User: The target is the DUF7716 domain-containing protein from Sorangium cellulosum, and the binder is a nanobody.

Target sequence: MAKLLDLITNIDQLDREDVICAKPEWHPDSEARVFRLTEDCRVPDEATSLGYKYFLEVDIIRQVLEEFRSRPDASINEKCERIIHYATYDA

Starting nanobody sequence: QVQLQESGGGLVQAGGSLRLSCAASGSLSRFLSMTWYRQAPGKQREWVATMDRRGTIIYASSVEGRFTLSRDNAKNTVYLQMNSLKPEDTAVYYCNLRGRRVEYWGQGTQVTVSS

Co-folded model of the target and the binder:
């Protein structure tokens, strides 16, 4: 099972239209997986039945990570925690 | 708390048109998707059309070509233009706005298409 940290580390390898879903409570080692949203933009039943909840769409994560262009020495853990904060607080 | 009010339903003859409105009490820009569903008596709720956060619109095959989903951000309103209506389109239509953590439903508006 992939970790949220691993998916974020490799975000450029993911399809921009895919969604990352993760099992709460969210932290860098949370179990996470990639899904495609349904036609009505919902997490598929396969994911919810396994305990995954909507985390963020791939293109949103890439957009948030652009904040770090001005901080090239930020660690992957710092980036991951920023992404988790954004997912949690919509900010 | 966002509240949704659907309107525009009514009785119309087959081949006619109606425009449904879904007025939100807050900004539409905060939602990831805007969806219409419908439910006929004794049937499961059916997805009709969705606009995603990028503005991409997908229609159910049963309505594609006849229905048009749109929005007016200044009025915080989502519209469903329904043309070439058929008796099979008779249902209560529900507006749904979904954010990351929250989902809002309208109370529904009745559409009745007589043959």
């Amino acid at each position: 099972m992939a970790k949220l940290l691993d998916l974020i580390t490799n975000i450029d390898q993911l399809d921009r239209e895919d969604v990352i879903c993760a099992k709460p409570e969210w932290h860098p080692d949370s179990e996470a997986r990639v899904f495609r949203l349904t036609e009505d933009c919902r997490v598929p039943d396969e994911a919810t039945s396994l305990g995954y909840k909507y985390f963020l769409e791939v293109d949103i994560i890439r957009q948030v990570l652009e904040e770090f262009r001005s901080r090239p020495d930020a660690s992957i853990n710092e980036k991951c925690e920023r992404i988790i904060h954004y997912a949690t607080y919509d900010a | 708390q966002v509240q949704l009010q659907e309107s525009g339903g009514g009785l119309v003859q087959a081949g006619g048109s109606l425009r449904l409105s879904c007025a939100a009490s807050g900004s539409l820009s905060r939602f990831l998707s805007m969806t219409w569903y419908r439910q006929a008596p004794g049937k499961q709720r059916e997805w009709v059309a969705t606009m995603d956060r990028r503005g991409t619109i997908i229609y159910a095959s049963s309505v594609e070509g006849r229905f048009t989903l749109s929005r007016d951000n200044a009025k915080n309103t989502v519209y469903l233009q329904m043309n070439s209506l058929k008796p099979e389109d008779t249902a209560v239509y529900y507006c749904n706005l979904r954010g990351r953590r929250v989902e809002y439903w309208g109370q529904g508006t009745q559409v009745t298409v007589s043959s």

Every structure and outcome discussed here is computed, a prediction based on how a model scores the interface, and none of it has been measured.

The first trial puts lysine in place of Arg54 and lysine in place of Arg101. What do those arginines do, and what happens?

Reply: Numbering simply runs along each chain. Arg54, in CDR2, sits close to the target's Arg16, a like charge. Arg101, in CDR3, hydrogen-bonds to the backbone of target Ala87. With both mutations, predicted binding is essentially unchanged, so the working design stays as it was. Lys54 forms a salt bridge with target Glu17 and packs against Asp59, while Lys101 hydrogen-bonds to the backbone of Thr88 and packs against it. Both swaps keep the positive charge, which probably explains the small effect.

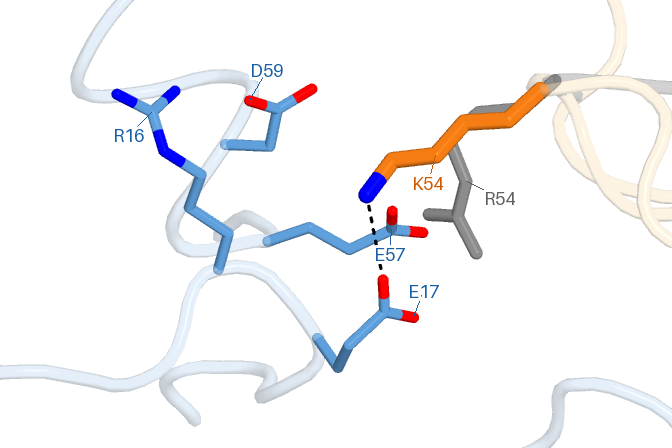
Lysine (orange) in place of Arg54 (gray), with target residues Arg16, Glu17, Glu57 and Asp59 in blue. Only one of the repeated predictions is pictured each time, with dashes for its possible hydrogen bonds; the text goes by what most predictions agree on, which may be fewer bonds.

User: Next, glutamate in place of Asp52 together with glutamate in place of Arg54. Does an acid at 54 suit the nearby Arg16?

Reply: Asp52, also in CDR2, makes only slight contact with target Cys41, and Arg54 is still the residue beside Arg16. The pair is expected to hurt, and by a large margin; neither mutation is kept. The model gives no reliable placement for the new side chains, so their contacts can't be read. One plausible reason is that Glu54 brings negative charge near the target's own acids, such as Glu17, but the trial doesn't separate the two changes.

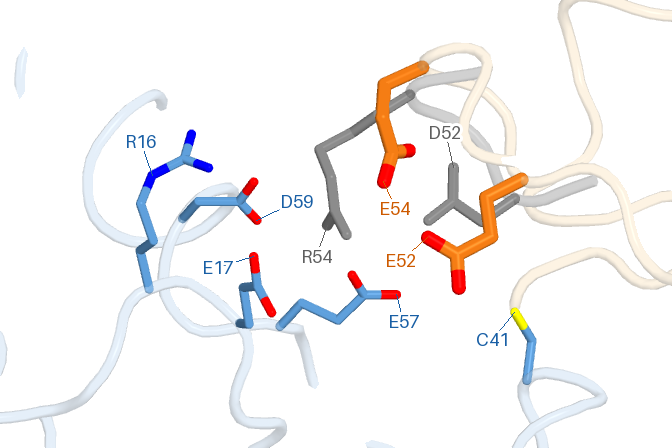
Glutamate in place of Asp52 and of Arg54, laid onto the earlier design's pose, near target Arg16, Glu17, Cys41, Glu57 and Asp59.

User: Now three at once: histidine in place of Thr50, isoleucine in place of Arg100 and tryptophan in place of Arg101.

Reply: Thr50 in CDR2 packs on target Asp40 and Cys41. Arg100 in CDR3 is busier: it forms a salt bridge with Asp90, hydrogen-bonds to Tyr86 and its backbone, and packs on Leu56, Tyr86 and Asp90. Arg101 holds the backbone of Ala87. Predicted binding is greatly reduced, and the working design is kept. The new interface is too uncertain to describe. Isoleucine has no charge to pair with Asp90, which may be part of the cost, though the three mutations can't be told apart here.

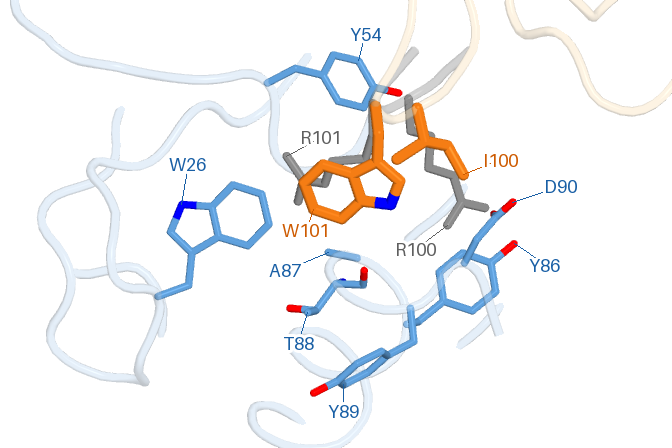
Isoleucine in place of Arg100 and tryptophan in place of Arg101, laid onto the earlier design's pose, near target Trp26, Tyr54, Tyr86, Ala87, Thr88, Tyr89 and Asp90.

User: What about a single mutation, leucine in place of Arg98?

Reply: Arg98, in CDR3, hydrogen-bonds to the backbone of target Cys41. Replacing it is expected to help a great deal, and Leu98 joins the working design. The leucine packs on target Arg42. Elsewhere, Arg54 gains a salt bridge with Glu17 and Arg100 gains one with Glu57, while Arg100 loses its contacts with Tyr86 and Thr50 no longer packs on Cys41. A likely reason is that leucine removes a positive charge from the neighborhood of the positively charged Arg42.

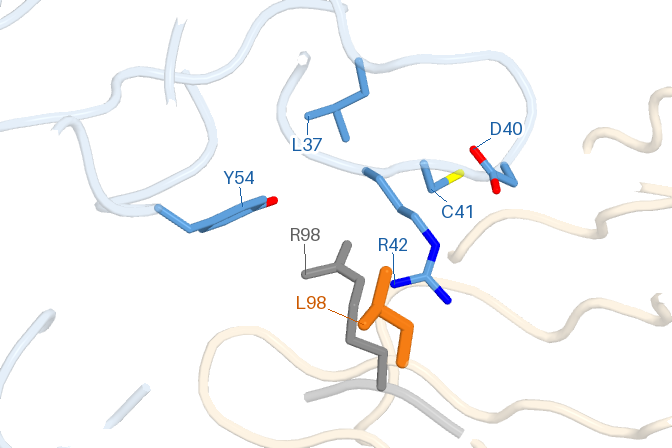
Leucine in place of Arg98, with target residues Leu37, Asp40, Cys41, Arg42 and Tyr54.

User: With Leu98 in place, the next trial has leucine in place of Thr35 and glycine in place of Arg53.

Reply: Thr35, in CDR1, only grazes target Asp40. Arg53, in CDR2, packs on Glu57 and forms a salt bridge with Asp59. Together the mutations leave predicted binding far lower, and neither is carried forward. No dependable contacts can be given for the new residues. Glycine has no side chain to replace the arginine's contacts, which may contribute, but the larger, greasier Leu35 could equally be to blame.

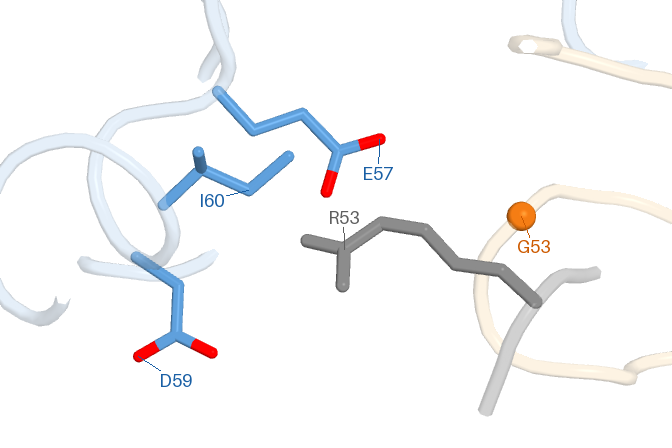
Glycine in place of Arg53, near target Glu57, Asp59 and Ile60.

User: Then tryptophan in place of Ser33, with tyrosine in place of Arg101. Could aromatic residues do well here?

Reply: Ser33, in CDR1, packs on target Cys41. In the working design Arg101 packs on Trp26 and hydrogen-bonds to the backbone of Tyr54, Phe55 and Ala87. This combination is expected to hurt badly, so the working design doesn't change. The model is unsure where either aromatic ring goes. Tryptophan is far bulkier than serine and may not fit against Cys41, while tyrosine lacks arginine's charge; which matters more is open.

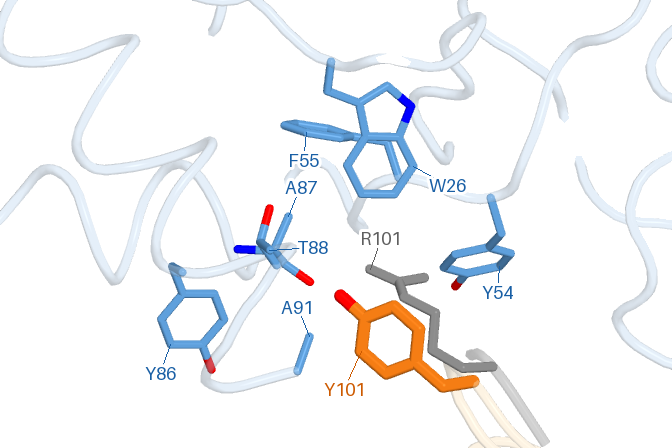
Tyrosine in place of Arg101, laid onto the earlier design's pose, near target Trp26, Tyr54, Phe55, Tyr86, Ala87, Thr88 and Ala91.

User: Two CDR1 mutations follow: glycine in place of Arg30 and isoleucine in place of Leu32.

Reply: Arg30 has no lasting contact with the target, while Leu32 packs on Tyr54. Predicted binding is improved, plainly though not dramatically, and both mutations enter the working design. Ile32 still packs on Tyr54, and Gly30 touches nothing consistently. The contacts therefore don't explain the gain, and the trial can't say which mutation brings it.

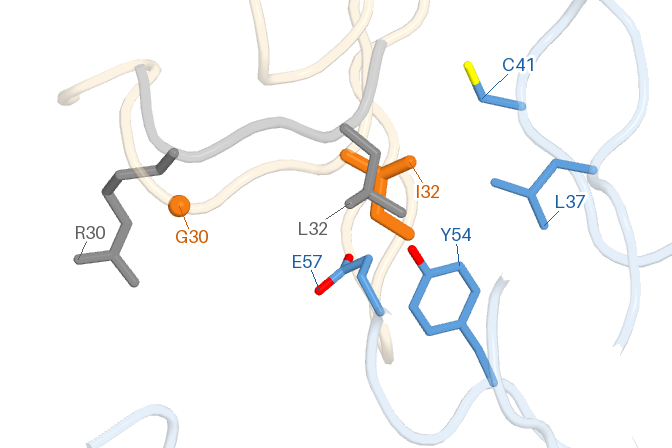
Glycine in place of Arg30 and isoleucine in place of Leu32, with target residues Leu37, Cys41, Tyr54 and Glu57.

User: Back to CDR3, with glutamine in place of Arg100 and nothing else.

Reply: Arg100 now forms salt bridges with target Glu57 and Asp90 and packs on Tyr54 and Leu56. Glutamine in its place sharply reduces predicted binding, and the arginine stays. Gln100 still packs on Tyr54 and hydrogen-bonds to the backbone of Phe55 and Ala87, but both salt bridges are gone. Nearby, Arg53 loses its contacts with Glu57 and Asp59 and packs on Ile60 instead, while Arg54 pairs with Glu57. Because glutamine is polar but uncharged, the missing charge is the likeliest cause.

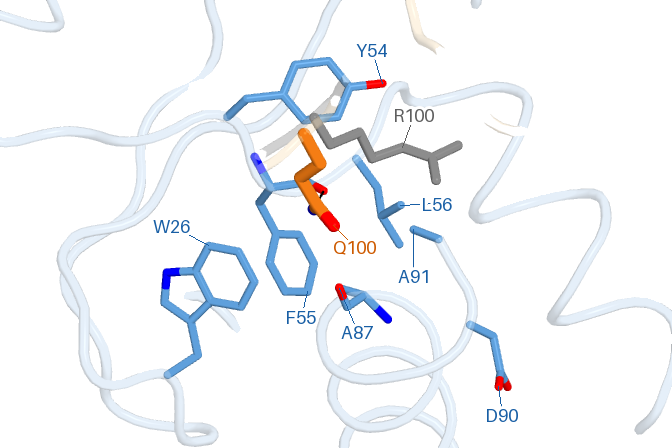
Glutamine in place of Arg100, near target Trp26, Tyr54, Phe55, Leu56, Ala87, Asp90 and Ala91.

User: The next trial combines threonine in place of Ile32, glutamate in place of Asn96 and serine in place of Arg100.

Reply: Ile32 packs on target Tyr54, Asn96 in CDR3 is in faint contact with Arg42, and Arg100 has the salt bridges with Glu57 and Asp90. Predicted binding is again reduced by a wide margin, and all three mutations are dropped. Their positions at the interface remain unresolved. Serine is short and uncharged, so it can't replace Arg100's salt bridges, and that alone could account for much of the loss. What the other two contribute is unknown.

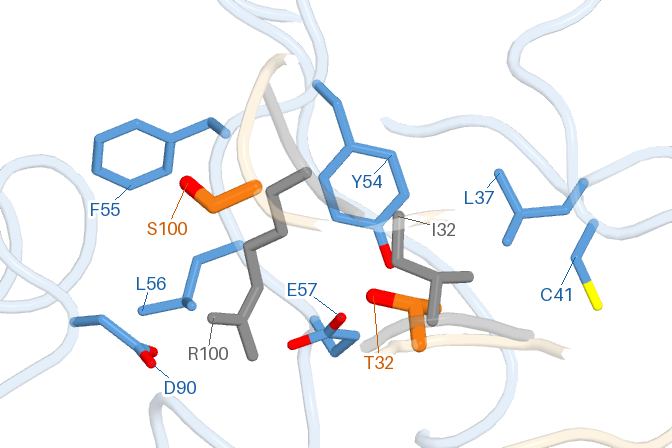
Threonine in place of Ile32 and serine in place of Arg100, laid onto the earlier design's pose, near target Leu37, Cys41, Tyr54, Phe55, Leu56, Glu57 and Asp90.

User: And valine in place of Arg101, on its own?

Reply: In this comparison Arg101 shows only light contact with target Ala87 and Thr88, although the model has also shown it hydrogen-bonding to the backbone there. Even so, valine is expected to hurt severely, and Arg101 is retained. Val101 keeps no steady contact with the target. Arg100 gains a hydrogen bond to the backbone of Phe55, and Arg53 stops packing on Glu57. Valine is shorter and has no polar group on its side chain, which probably matters, but such modest contact changes don't fully explain so large a drop.

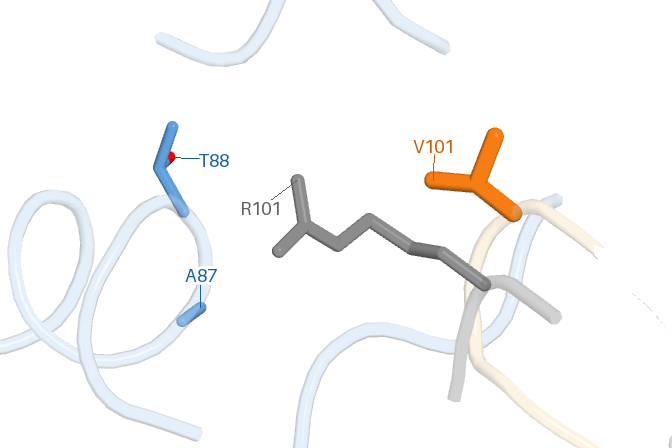
Valine in place of Arg101, near target Ala87 and Thr88.

User: Now arginine in place of Gly30, paired with glycine in place of Val102.

Reply: Neither Gly30 in CDR1 nor Val102 in CDR3 has a steady contact with the target. Yet the pair greatly reduces predicted binding, and the working design keeps Gly30 and Val102. The replacements can't be placed with any confidence. Nothing in the contacts accounts for the result, and the two effects can't be separated.

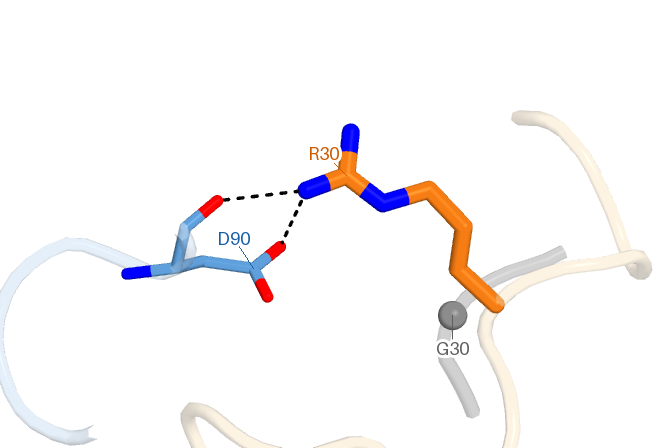
Arginine in place of Gly30, near target Asp90.

User: Consider arginine in place of Thr50, close to the target's Asp40. Is that a chance for a new salt bridge?

Reply: Thr50 packs on Asp40, so opposite charges would indeed be neighbors. The prediction goes strongly the other way: the mutation is expected to hurt, by a large amount, and threonine remains. No trustworthy contact is seen for Arg50. Arginine is much larger than threonine, so lack of room may outweigh any attraction between charges.

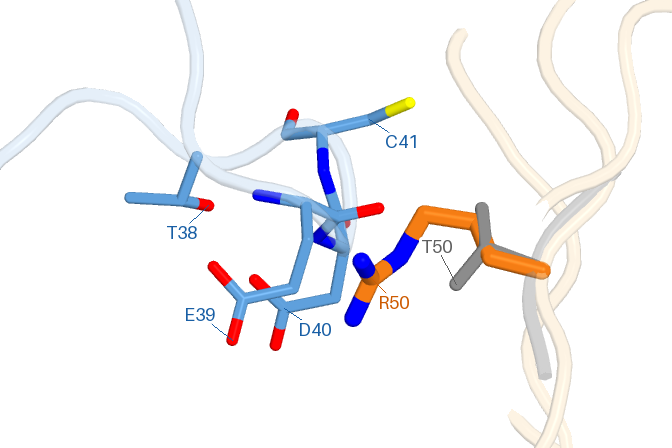
Arginine in place of Thr50, laid onto the earlier design's pose, near target Thr38, Glu39, Asp40 and Cys41.

User: The same position comes up again, with lysine in place of Thr50 and tryptophan in place of Glu103.

Reply: Thr50 is as before, and Glu103, in CDR3, forms a salt bridge with target Arg42. Here too predicted binding falls a long way, and both original residues stay. The model can't settle how the altered loops sit. Tryptophan has no negative charge to offer Arg42, and Lys50 is another long side chain where threonine sits; either could be responsible.

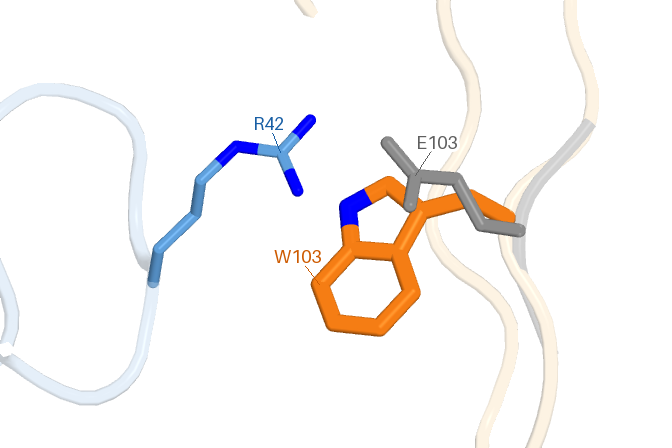
Tryptophan in place of Glu103, laid onto the earlier design's pose, near target Arg42.

User: Next come threonine in place of Ser29, serine in place of Thr35 and asparagine in place of Arg53.

Reply: Ser29, in CDR1, has no steady contact, and Thr35 just brushes target Asp40. Arg53 packs on Glu57 and forms salt bridges with Glu57 and Asp59. Predicted binding is improved by a clear step, and all three mutations are carried forward. Thr29 now packs on Ala91, Ser35 stays at the edge of Asp40, and Asn53 only skims Glu57. Leu98 also packs on Cys41. The new contact at Ala91 may help, but no single mutation can take the credit. Arg53's salt bridges, at least, seem dispensable in this company.

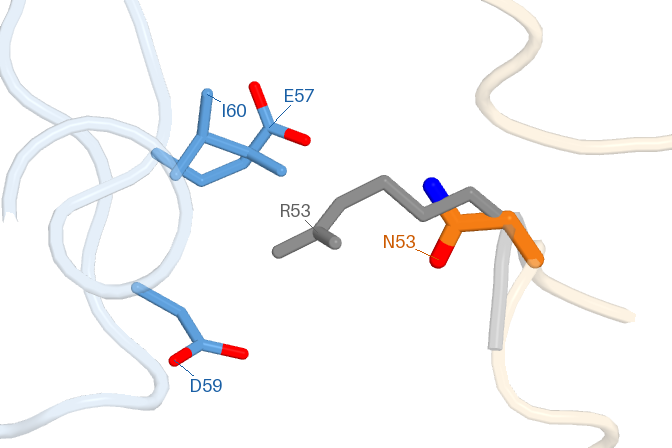
Asparagine in place of Arg53, near target Glu57, Asp59 and Ile60.

User: From there, histidine in place of Gly30, serine in place of Asp52 and leucine in place of Arg100.

Reply: Gly30 lies at the margin of target Ala91, and Asp52 at that of Cys41. Arg100 packs on Tyr54, Leu56 and Ala91 and forms a salt bridge with Glu57. Predicted binding is heavily reduced, and the working design is left alone. The new contacts are not defined well enough to interpret. Leucine could still pack but can't pair with Glu57, a probable part of the loss, with the other two mutations unresolved.

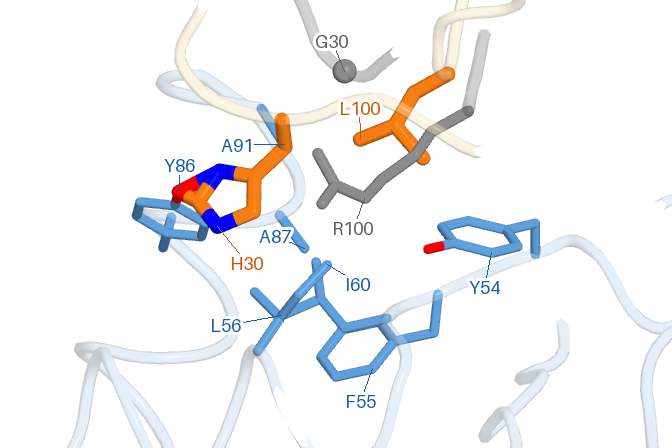
Histidine in place of Gly30 and leucine in place of Arg100, near target Tyr54, Phe55, Leu56, Ile60, Tyr86, Ala87 and Ala91.

User: What if Asp52 alone is changed, with lysine in place of it?

Reply: Asp52 has only that marginal contact with Cys41. Lysine is nevertheless expected to hurt substantially, so Asp52 stays. Lys52 actually gains contacts, packing on Cys41 and forming a salt bridge with Glu57. Meanwhile Arg100 loses its salt bridge with Glu57 and pairs with Asp90, Thr29 leaves Ala91, and Arg101 loses its hydrogen bond to the backbone of Phe55. It seems that Lys52 competes with Arg100 for the same acid, and the new contact doesn't repay the disruption.

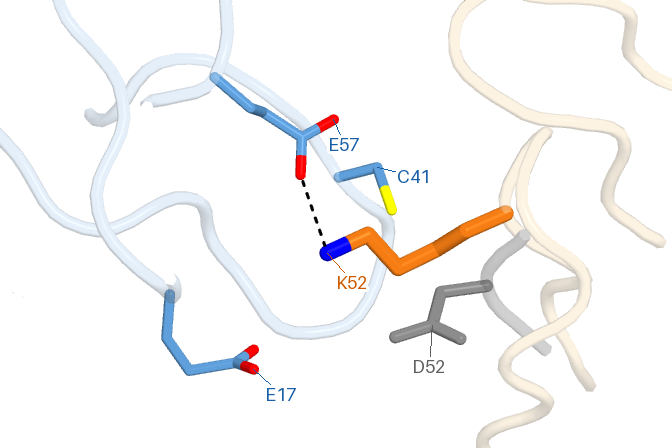
Lysine in place of Asp52, near target Glu17, Cys41 and Glu57.

User: Then glutamine in place of Gly30 and lysine in place of Ser35, which again puts a positive charge near Asp40.

Reply: Gly30 is at the margin of Ala91 and Ser35 at that of Asp40. The two mutations together bring a large reduction in predicted binding, and neither is adopted. Where the new side chains would rest is unclear. Both are much bigger than the residues they replace, so crowding is a reasonable guess, but it can't be assigned to one position.

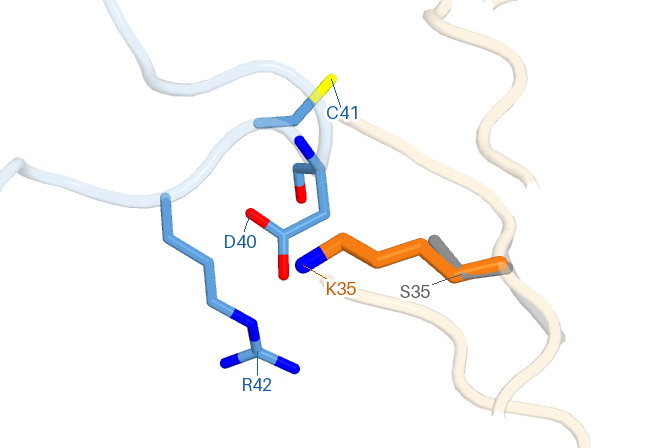
Lysine in place of Ser35, laid onto the earlier design's pose, near target Asp40, Cys41 and Arg42.

User: And leucine in place of Thr29 with methionine in place of Ile32?

Reply: Thr29 packs on target Ala91 and Ile32 on Tyr54. Although both replacements are hydrophobic, predicted binding is much reduced, and the working design stands. The model offers no firm pose for either side chain. Greasiness alone is evidently not enough here; differences in size and shape may matter, but the contacts don't show how.

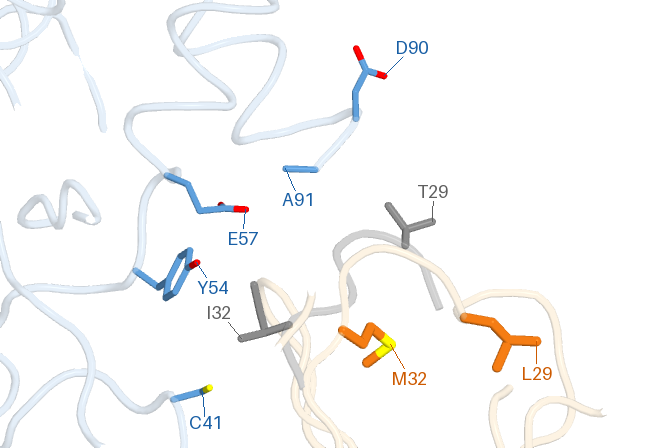
Leucine in place of Thr29 and methionine in place of Ile32, laid onto the earlier design's pose, near target Cys41, Tyr54, Glu57, Asp90 and Ala91.

User: Which design comes out best overall?

Reply: The one that gained Thr29, Ser35 and Asn53, on top of Gly30, Ile32 and Leu98. Its predicted binding is far better than the starting design's, and its modelled interface is confident.

Final nanobody sequence: QVQLQESGGGLVQAGGSLRLSCAASGSLTGFISMSWYRQAPGKQREWVATMDNRGTIIYASSVEGRFTLSRDNAKNTVYLQMNSLKPEDTAVYYCNLLGRRVEYWGQGTQVTVSS

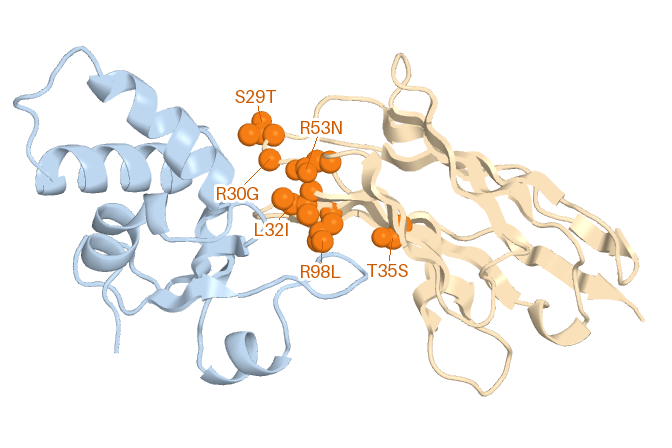
The whole final complex, with the target in pale blue, the nanobody in pale orange and the side chains that differ from the start as orange spheres.

User: So what does this target want from a binder?

Reply: The predictions favor a few well-placed charges with compact residues around them. The firmest lesson is Arg100, which packs on target Tyr54, Leu56 and Ala91 and pairs with Glu57. Glutamine alone costs a great deal, and isoleucine, serine and leucine all appear in trials that fare badly. Arg101 reaches Trp26 and the backbone of Tyr54, Phe55 and Ala87. Valine alone hurts there, whereas lysine, tried alongside Lys54, is tolerated, so a long, positively charged side chain looks best.

Positive charge isn't welcome everywhere. Near target Cys41 and Arg42, leucine at 98 is strongly preferred to arginine. At 52, lysine hurts on its own, and glutamate and serine appear only in losing combinations, so the predictions favor keeping aspartate. Glu103 suits Arg42 as its opposite charge, though its only replacement was tested alongside another mutation.

Beside target Asp40, the predictions favor small Thr50: arginine alone hurts, and histidine and lysine fare no better in combinations. Ser33 and Ser35 also look best kept small, with less certainty. Tyr37 and Trp47 contact Asp40 as well, but were never varied.

At the edge, Ile32 on Tyr54 and Thr29 on Ala91 belong to the best design, though neither was tested alone. Arg53 can give way to asparagine in the right company. What to avoid, then, is losing the charge at 100, adding bulk at 50, or placing a new positive charge where it competes for Glu57.